Mutating a nanobody against a Halioglobus Kazal-like domain protein

The target was a Kazal-like domain-containing protein from Halioglobus sp.

Target sequence: MRTLCTLAASLLLVACATQPQATTECSEPRSLVCTREFRPTCGVLKTGGTREFASPCTACADEAVTGYIPGPCPQ

Starting nanobody, numbered sequentially along the chain: QVQLQESGGGLVQAGGSLRLSCAASGRISGSYSYAWFRQTPGKEREFVAAIRSKGDSTLYADSVKGRLTISRGNAKNTVSLQMNVLKPDDTAVYYCAAVTIRGGYQYYYWGQGTQVTVSS

In silico complex, binder last:
Amino acid sequence: MRTLCTLAASLLLVACATQPQATTECSEPRSLVCTREFRPTCGVLKTGGTREFASPCTACADEAVTGYIPGPCPQ
Amino acid sequence: QVQLQESGGGLVQAGGSLRLSCAASGRISGSYSYAWFRQTPGKEREFVAAIRSKGDSTLYADSVKGRLTISRGNAKNTVSLQMNVLKPDDTAVYYCAAVTIRGGYQYYYWGQGTQVTVSS
Repeated sequence: MRTLCTLAASLLLVACATQPQATTECSEPRSLVCTREFRPTCGVLKTGGTREFASPCTACADEAVTGYIPGPCPQ
Repeated sequence: QVQLQESGGGLVQAGGSLRLSCAASGRISGSYSYAWFRQTPGKEREFVAAIRSKGDSTLYADSVKGRLTISRGNAKNTVSLQMNVLKPDDTAVYYCAAVTIRGGYQYYYWGQGTQVTVSS
């Protein structure tokens, strides 16, 4: 989990943002064609951030995704 | 919309070879792959092979491994299927598809199909 902190000039405010870490890495070779299975999956993007997918297969079929977390993306 | 056009089908003797091509026109944004499927009358379309649009990943059905090879074509937005050591069981209509991801779901754009017939 990466934490980003910022400081405010007139008050010492530490604003920290955390990014979810994938619990499973997409294996190679990637699945390119998936079933219509619905197993909500949170894809972790290589550029940072997350995106929701209908299944682990669909998440790892996206070239921007490096890994995933089961279930919808954390808030 | 994406439009796909297959070519290269025909009649070939068992043990022979064919090369299918597929040309895509129109805009495809985001992550996508090209795939080949085949279908005989009365059966569901069967997955044959897929290649990611960048050409960095491929996937094959077990029934065709070692005989069929998917690759990106030399022309922009083309994909090819090299078919070697063909068997009568390979007789089918072969469809090219573009497989896209939107909103976390896959969507398919299909070509019209090209007939491949393998005679004994």

All structures and changes in binding described here were computed, and none was checked by experiment.

The first design changed the binder's alanine 50 to valine and glycine 104 to arginine. With both present, predicted binding appeared greatly diminished. Ala50, in CDR2, had rested against target Leu32, while Gly104, in CDR3, had made a backbone-to-backbone hydrogen bond with target Ala54. The variant had no reliable pose. Added bulk at either close approach could have been responsible, and the starting sequence remained the incumbent.

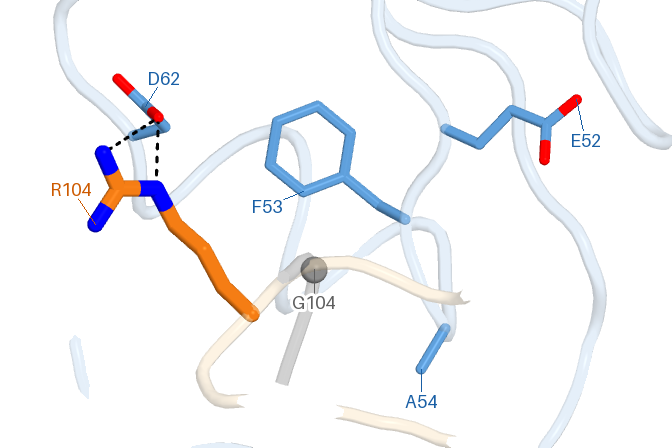
Glycine 104 to arginine near target Phe53 and Ala54, with the old side chain in gray, the new one in orange and target residues in blue. Here and below, any dashes link polar atoms that lie close in one sampled model; the text follows the consensus of the predictions, so the two can differ.

For serine 31 to aspartate, in CDR1, the model indicated severely impaired binding. The serine had lain against target Asp62, hydrogen bonding to it and to the backbone of Glu63. The aspartate variant could not be placed with confidence, plausibly because it brought a negative charge to an already acidic patch.

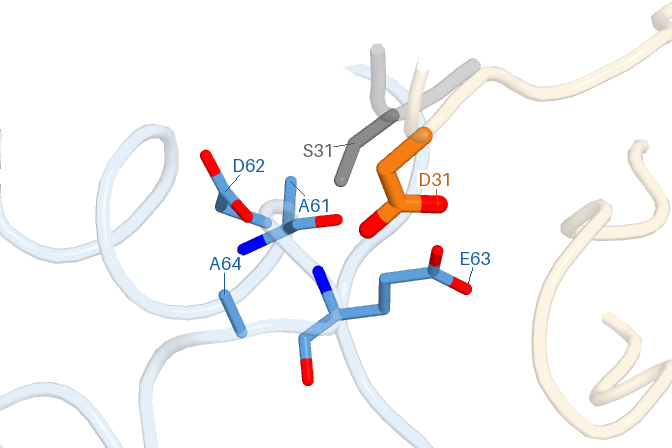
Serine 31 to aspartate, laid onto the earlier pose, beside target Asp62 and Glu63.

Once isoleucine 101 became methionine, the binder was expected to grip far more loosely than the incumbent. This CDR3 isoleucine had packed against target Thr58, Ala61 and Asp62, and no dependable complex emerged without it. Methionine is also hydrophobic, so shape or rigidity presumably mattered as well as greasiness.

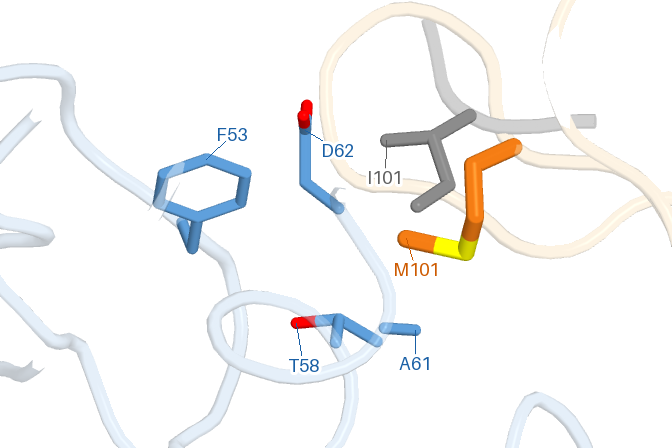
Isoleucine 101 to methionine among target Phe53, Thr58, Ala61 and Asp62.

The serine 31 to proline variant probably bound less strongly, according to the prediction, and its pose was uncertain. Proline lacks the hydroxyl that suited the binder's hydrogen bonding around target Asp62 and Glu63, and it may also have constrained CDR1 unfavorably.

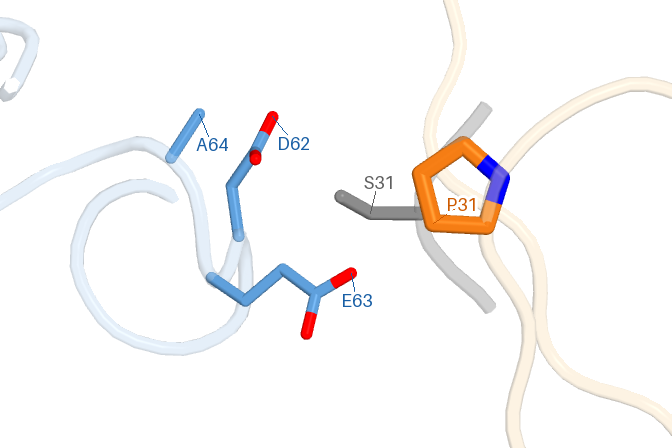
Serine 31 to proline near target Asp62, Glu63 and Ala64.

With alanine 50 changed to methionine, modelled binding appeared much weaker, and no trustworthy pose was found. This time the mutation stood alone, suggesting that the space between the binder and target Leu32 could take a methyl group but not a long side chain.

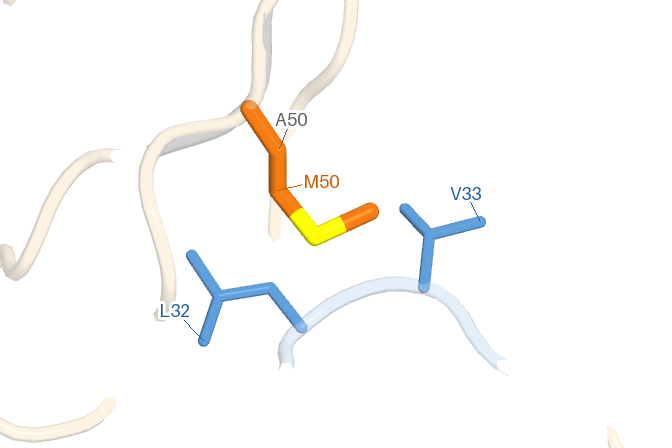
Alanine 50 to methionine, laid onto the earlier pose, facing target Leu32 and Val33.

The next design combined isoleucine 51 to glutamate with serine 57 to threonine, and the model returned heavily impaired binding with no settled pose. Both CDR2 residues had been peripheral: Ile51 grazed target Leu32, and Ser57 grazed Pro29, Arg30 and Leu32. Such faint contacts did not explain the loss. A charge at position 51, which usually faces the nanobody core, may have disturbed the loop.

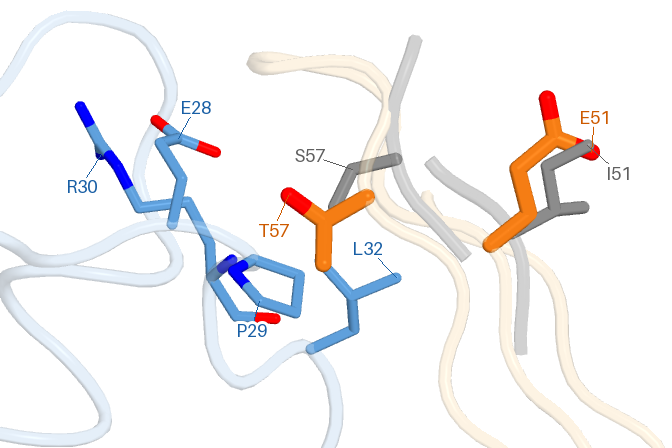
Serine 57 to threonine and isoleucine 51 to glutamate, laid onto the earlier pose, near target Pro29, Arg30 and Leu32.

After leucine 59 to alanine and isoleucine 101 to phenylalanine, the predicted grip was about as tight as the incumbent's. Position 59, in CDR2, only brushed target Leu32 before and after. Phe101 kept target Thr58 and Ala61, gave up Asp62, and reached Leu32 and Cys34. Elsewhere the binder gained a salt bridge from Arg52 to target Glu63 and hydrogen bonds from Gly104 and Tyr108, but its Ser31 lost some contact with the acidic patch. These changes apparently balanced, and neither mutation was kept.

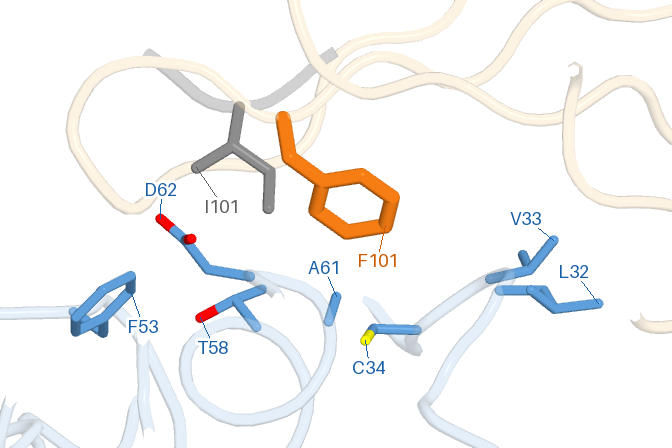
Isoleucine 101 to phenylalanine, with target Leu32, Cys34, Thr58, Ala61 and Asp62.

The arginine 52 to histidine variant was predicted to bind far less strongly. This CDR2 arginine had packed against target Leu32 and Glu63, albeit near the like charge of Arg30. Histidine gave no credible pose. Being shorter and mostly neutral, it probably could not both cover the leucine and complement the glutamate.

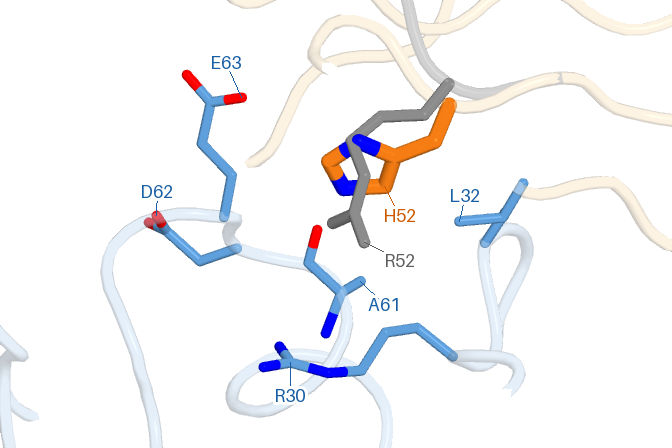
Arginine 52 to histidine, laid onto the earlier pose, with target Arg30, Leu32 and Glu63.

In the presence of lysine 54 to serine and tyrosine 105 to serine, computed binding fell sharply and the placement became unreliable. Lys54, in CDR2, had formed a salt bridge with target Glu63, though it also sat near target Lys46. Tyr105, in CDR3, had covered target Phe38 and Ala54. Serine offers neither the charge nor the broad surface, so either loss could have mattered.

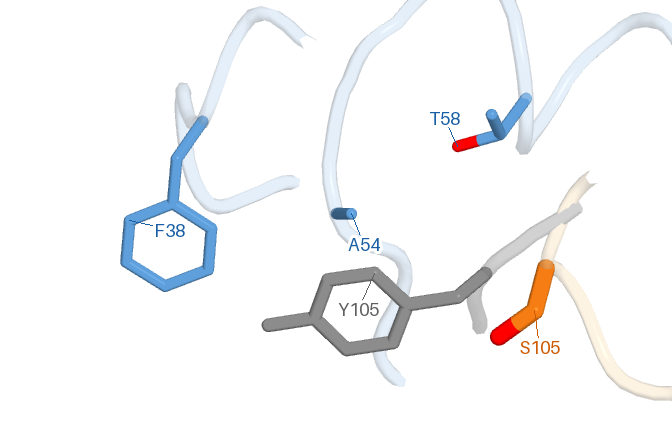
Tyrosine 105 to serine opposite target Phe38, Ala54 and Thr58.

For tyrosine 105 to proline alone, the model again gave badly impaired binding and no convincing complex. Proline probably lacked the tyrosine's reach toward target Phe38 and Ala54, and it may have bent the backbone next to the hydrogen bond made by the binder's Gly104.

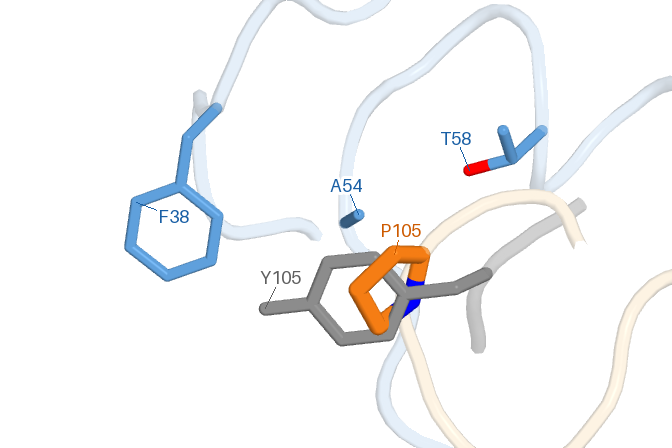
Tyrosine 105 to proline near target Phe38, Ala54 and Thr58.

Once arginine 52 and isoleucine 101 were both changed to tyrosine, the expected grip was much looser, with no well-defined pose. The pair removed the positive charge beside target Glu63 and altered the packing on Thr58, Ala61 and Asp62. Since an earlier design had accommodated phenylalanine at 101, suspicion fell more on position 52, although the two effects were not separated.

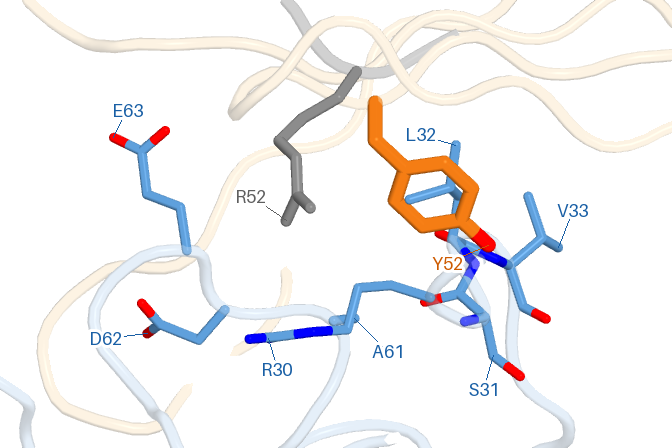
Arginine 52 to tyrosine, laid onto the earlier pose, among target Arg30, Leu32, Asp62 and Glu63.

The variant with serine 31 to phenylalanine and glycine 104 to tyrosine probably bound much less strongly, as modelled, and could not be positioned reliably. Two small binder residues, hydrogen bonded around target Asp62 and Ala54 respectively, had given way to large rings. Crowding at either site was a reasonable explanation.

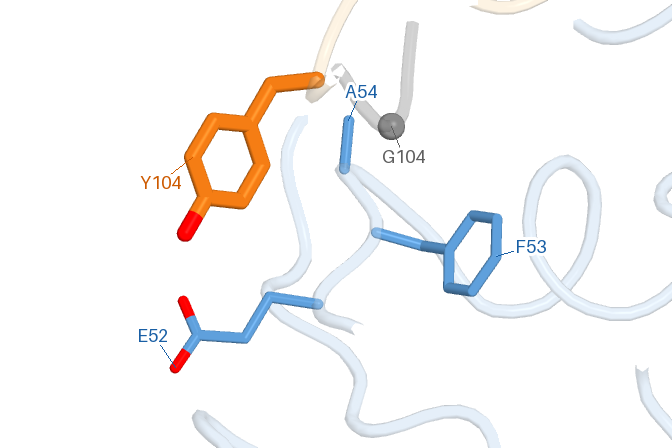
Glycine 104 to tyrosine, laid onto the earlier pose, against target Glu52, Phe53 and Ala54.

With arginine 52 to glutamate and tyrosine 108 to tryptophan, predicted binding appeared greatly reduced, and the pose was doubtful. The charge reversal might have suited target Arg30, but it put an acid where the arginine had touched Glu63. The larger ring at 108, in CDR3, could also have upset the tyrosine's packing on target Val33.

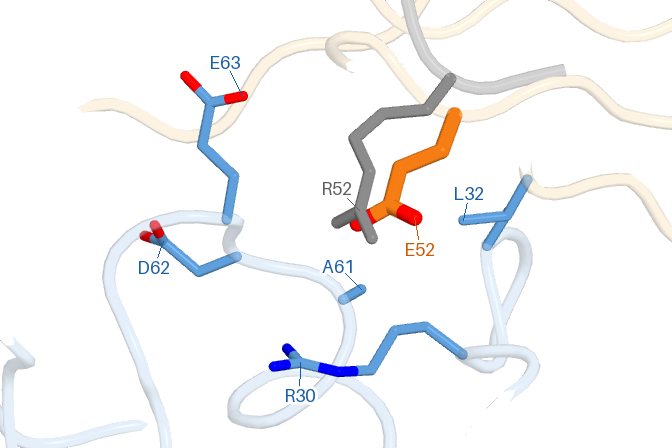
Arginine 52 to glutamate, laid onto the earlier pose, near target Arg30, Asp62 and Glu63.

For serine 57 to proline together with tyrosine 108 to phenylalanine, the model indicated improved binding. Where the serine had merely skimmed the target, Pro57 packed on Pro29 and Leu32, a good nonpolar match for its ring. Phe108 kept the contact with target Val33. The binder's Arg52 gained a salt bridge to Glu63 and a hydrogen bond to the Ala61 backbone, and was no longer close to target Arg30, while Gln106 picked up Val33. Neither mutation could be credited alone, and both went into the new incumbent.

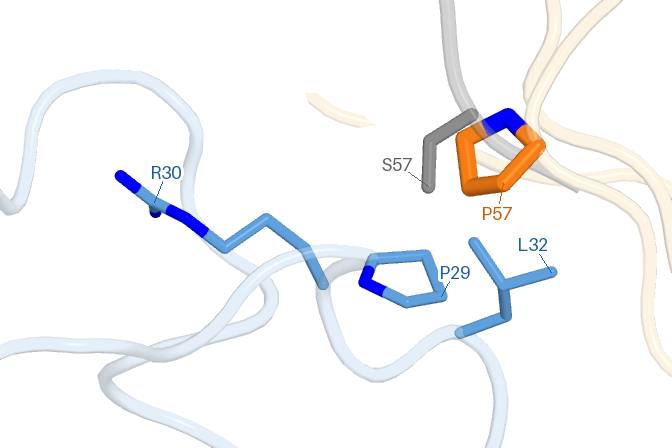
Serine 57 to proline beside target Pro29, Arg30 and Leu32.

Once leucine 59 became asparagine, the binder was predicted to grip far more tightly than the incumbent. The leucine had hardly reached target Leu32. Asn59 packed against it and hydrogen bonded to the target backbone at Arg30 and Leu32. An amide can both donate and accept hydrogen bonds, which likely suited this exposed main chain as leucine and alanine could not. The binder's Ser33 also came against Leu32, while Gln106 let go of Val33. This design became the incumbent.

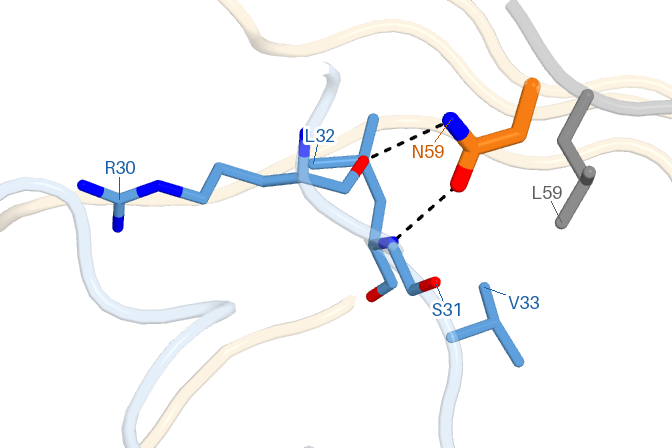
Leucine 59 to asparagine alongside target Arg30, Ser31, Leu32 and Val33.

The tyrosine 105 to arginine variant probably bound about as strongly, going by the model. In the incumbent, Tyr105 packed only on target Ala54, whereas the arginine reached both Ala54 and Phe38. Its long chain and flat tip could apparently stand in for a ring, but with no clear gain the tyrosine stayed.

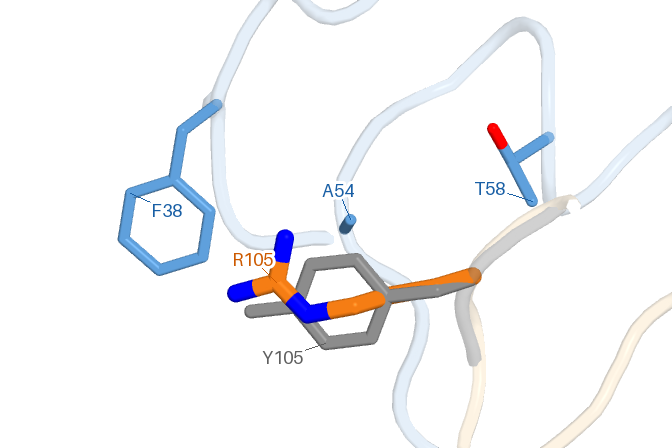
Tyrosine 105 to arginine with target Phe38, Ala54 and Thr58.

In the presence of proline 57 to arginine, modelled binding appeared markedly diminished. The arginine formed a salt bridge with target Glu28 and packed on Arg30 and Leu32, but abandoned Pro29. Although binder Phe37 and Gln106 found new contacts, Ser33 lost target Leu32, Arg52 lost its hydrogen bond to Ala61, and Ile101 lost Phe53. An exposed salt bridge seemed poor compensation for the proline's fit and rigidity.

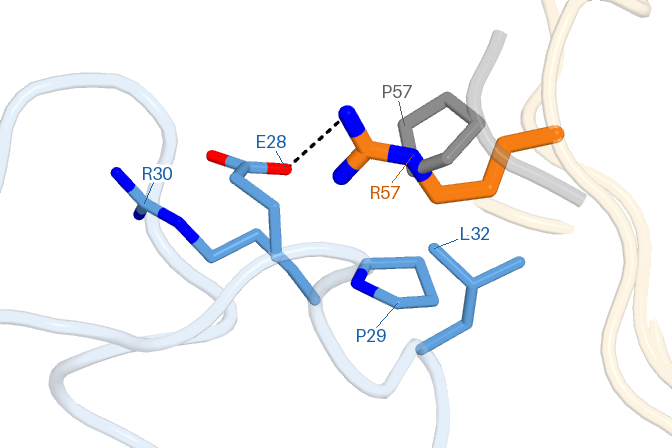
Proline 57 to arginine near target Glu28, Pro29, Arg30 and Leu32.

For isoleucine 101 to asparagine with glycine 104 to glutamine, the model gave severely impaired binding and no secure pose. Ile101 had been packing on target Phe53, Thr58, Ala61 and Asp62, a largely nonpolar surface unlikely to welcome an amide. Glutamine may also have hindered the binder's backbone pairing with target Ala54.

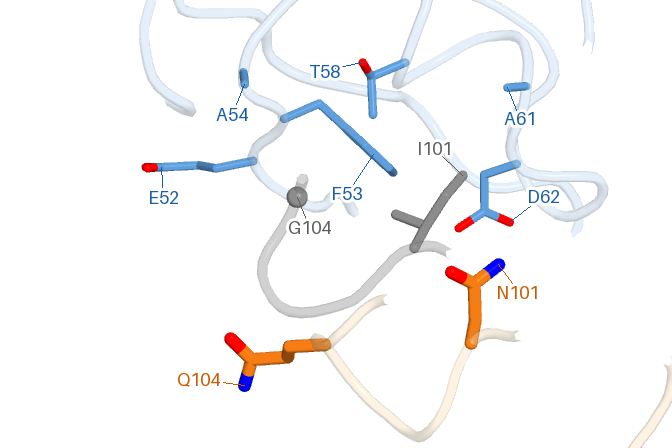
Isoleucine 101 to asparagine and glycine 104 to glutamine, laid onto the earlier pose, with target Phe53, Ala54, Thr58 and Ala61.

Once alanine 50 was changed to isoleucine, the computed grip was far looser than the incumbent's, and the binder had no dependable placement. As with methionine and the design containing valine, the likely trouble was too much bulk where alanine had fitted against target Leu32.

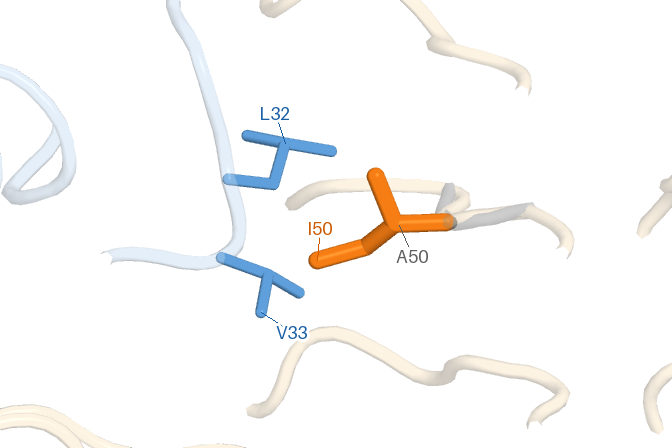
Alanine 50 to isoleucine, laid onto the earlier pose, facing target Leu32 and Val33.

The best design overall therefore carried serine 57 to proline, leucine 59 to asparagine and tyrosine 108 to phenylalanine. It had a confidently modelled interface and far better predicted binding than the start.

Final sequence: QVQLQESGGGLVQAGGSLRLSCAASGRISGSYSYAWFRQTPGKEREFVAAIRSKGDPTNYADSVKGRLTISRGNAKNTVSLQMNVLKPDDTAVYYCAAVTIRGGYQYFYWGQGTQVTVSS

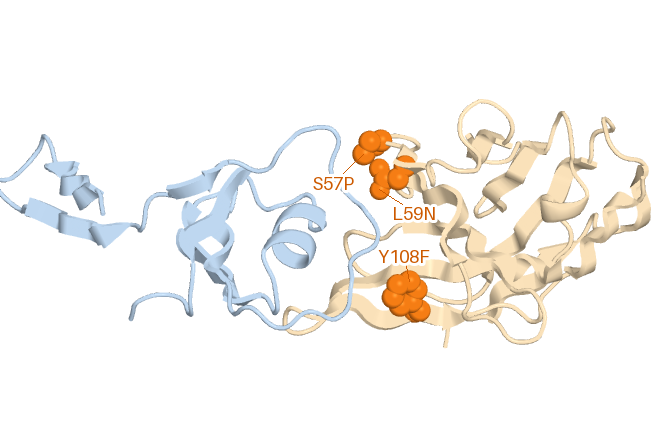
The final complex, with the target in pale blue, the binder in pale orange and the side chains that differ from the start as orange spheres.

The predictions favored a binder that closely surrounded the target loop from Pro29 to Cys34. Target Leu32 was the focus, contacted by binder Ser33, Ala50, Arg52, Pro57 and Asn59, while framework Phe47 and CDR3 Phe108 covered Val33. Position 50 needed to stay small, and 57 did best with a compact, rigid ring. Amides suited the loop's backbone: Asn59 gave the clearest single gain, and Gln106 hydrogen bonded to target Leu32 and Cys34.

At target Asp62 and Glu63, the favored arrangement was positive charge from binder Arg52 and Lys54, with a small, neutral serine at 31. In CDR3 it was isoleucine at 101, or possibly phenylalanine, against target Thr58 and Ala61, glycine at 104 pairing with the target's Ala54 backbone, and a large side chain such as tyrosine or arginine at 105. The support for Lys54 and Gly104 was weaker, since they were only ever changed alongside other residues.

The predictions argued against added bulk at binder position 50, aspartate or proline at 31, giving up Arg52, methionine at 101, proline at 105, and trading the packing of Pro57 for a peripheral salt bridge.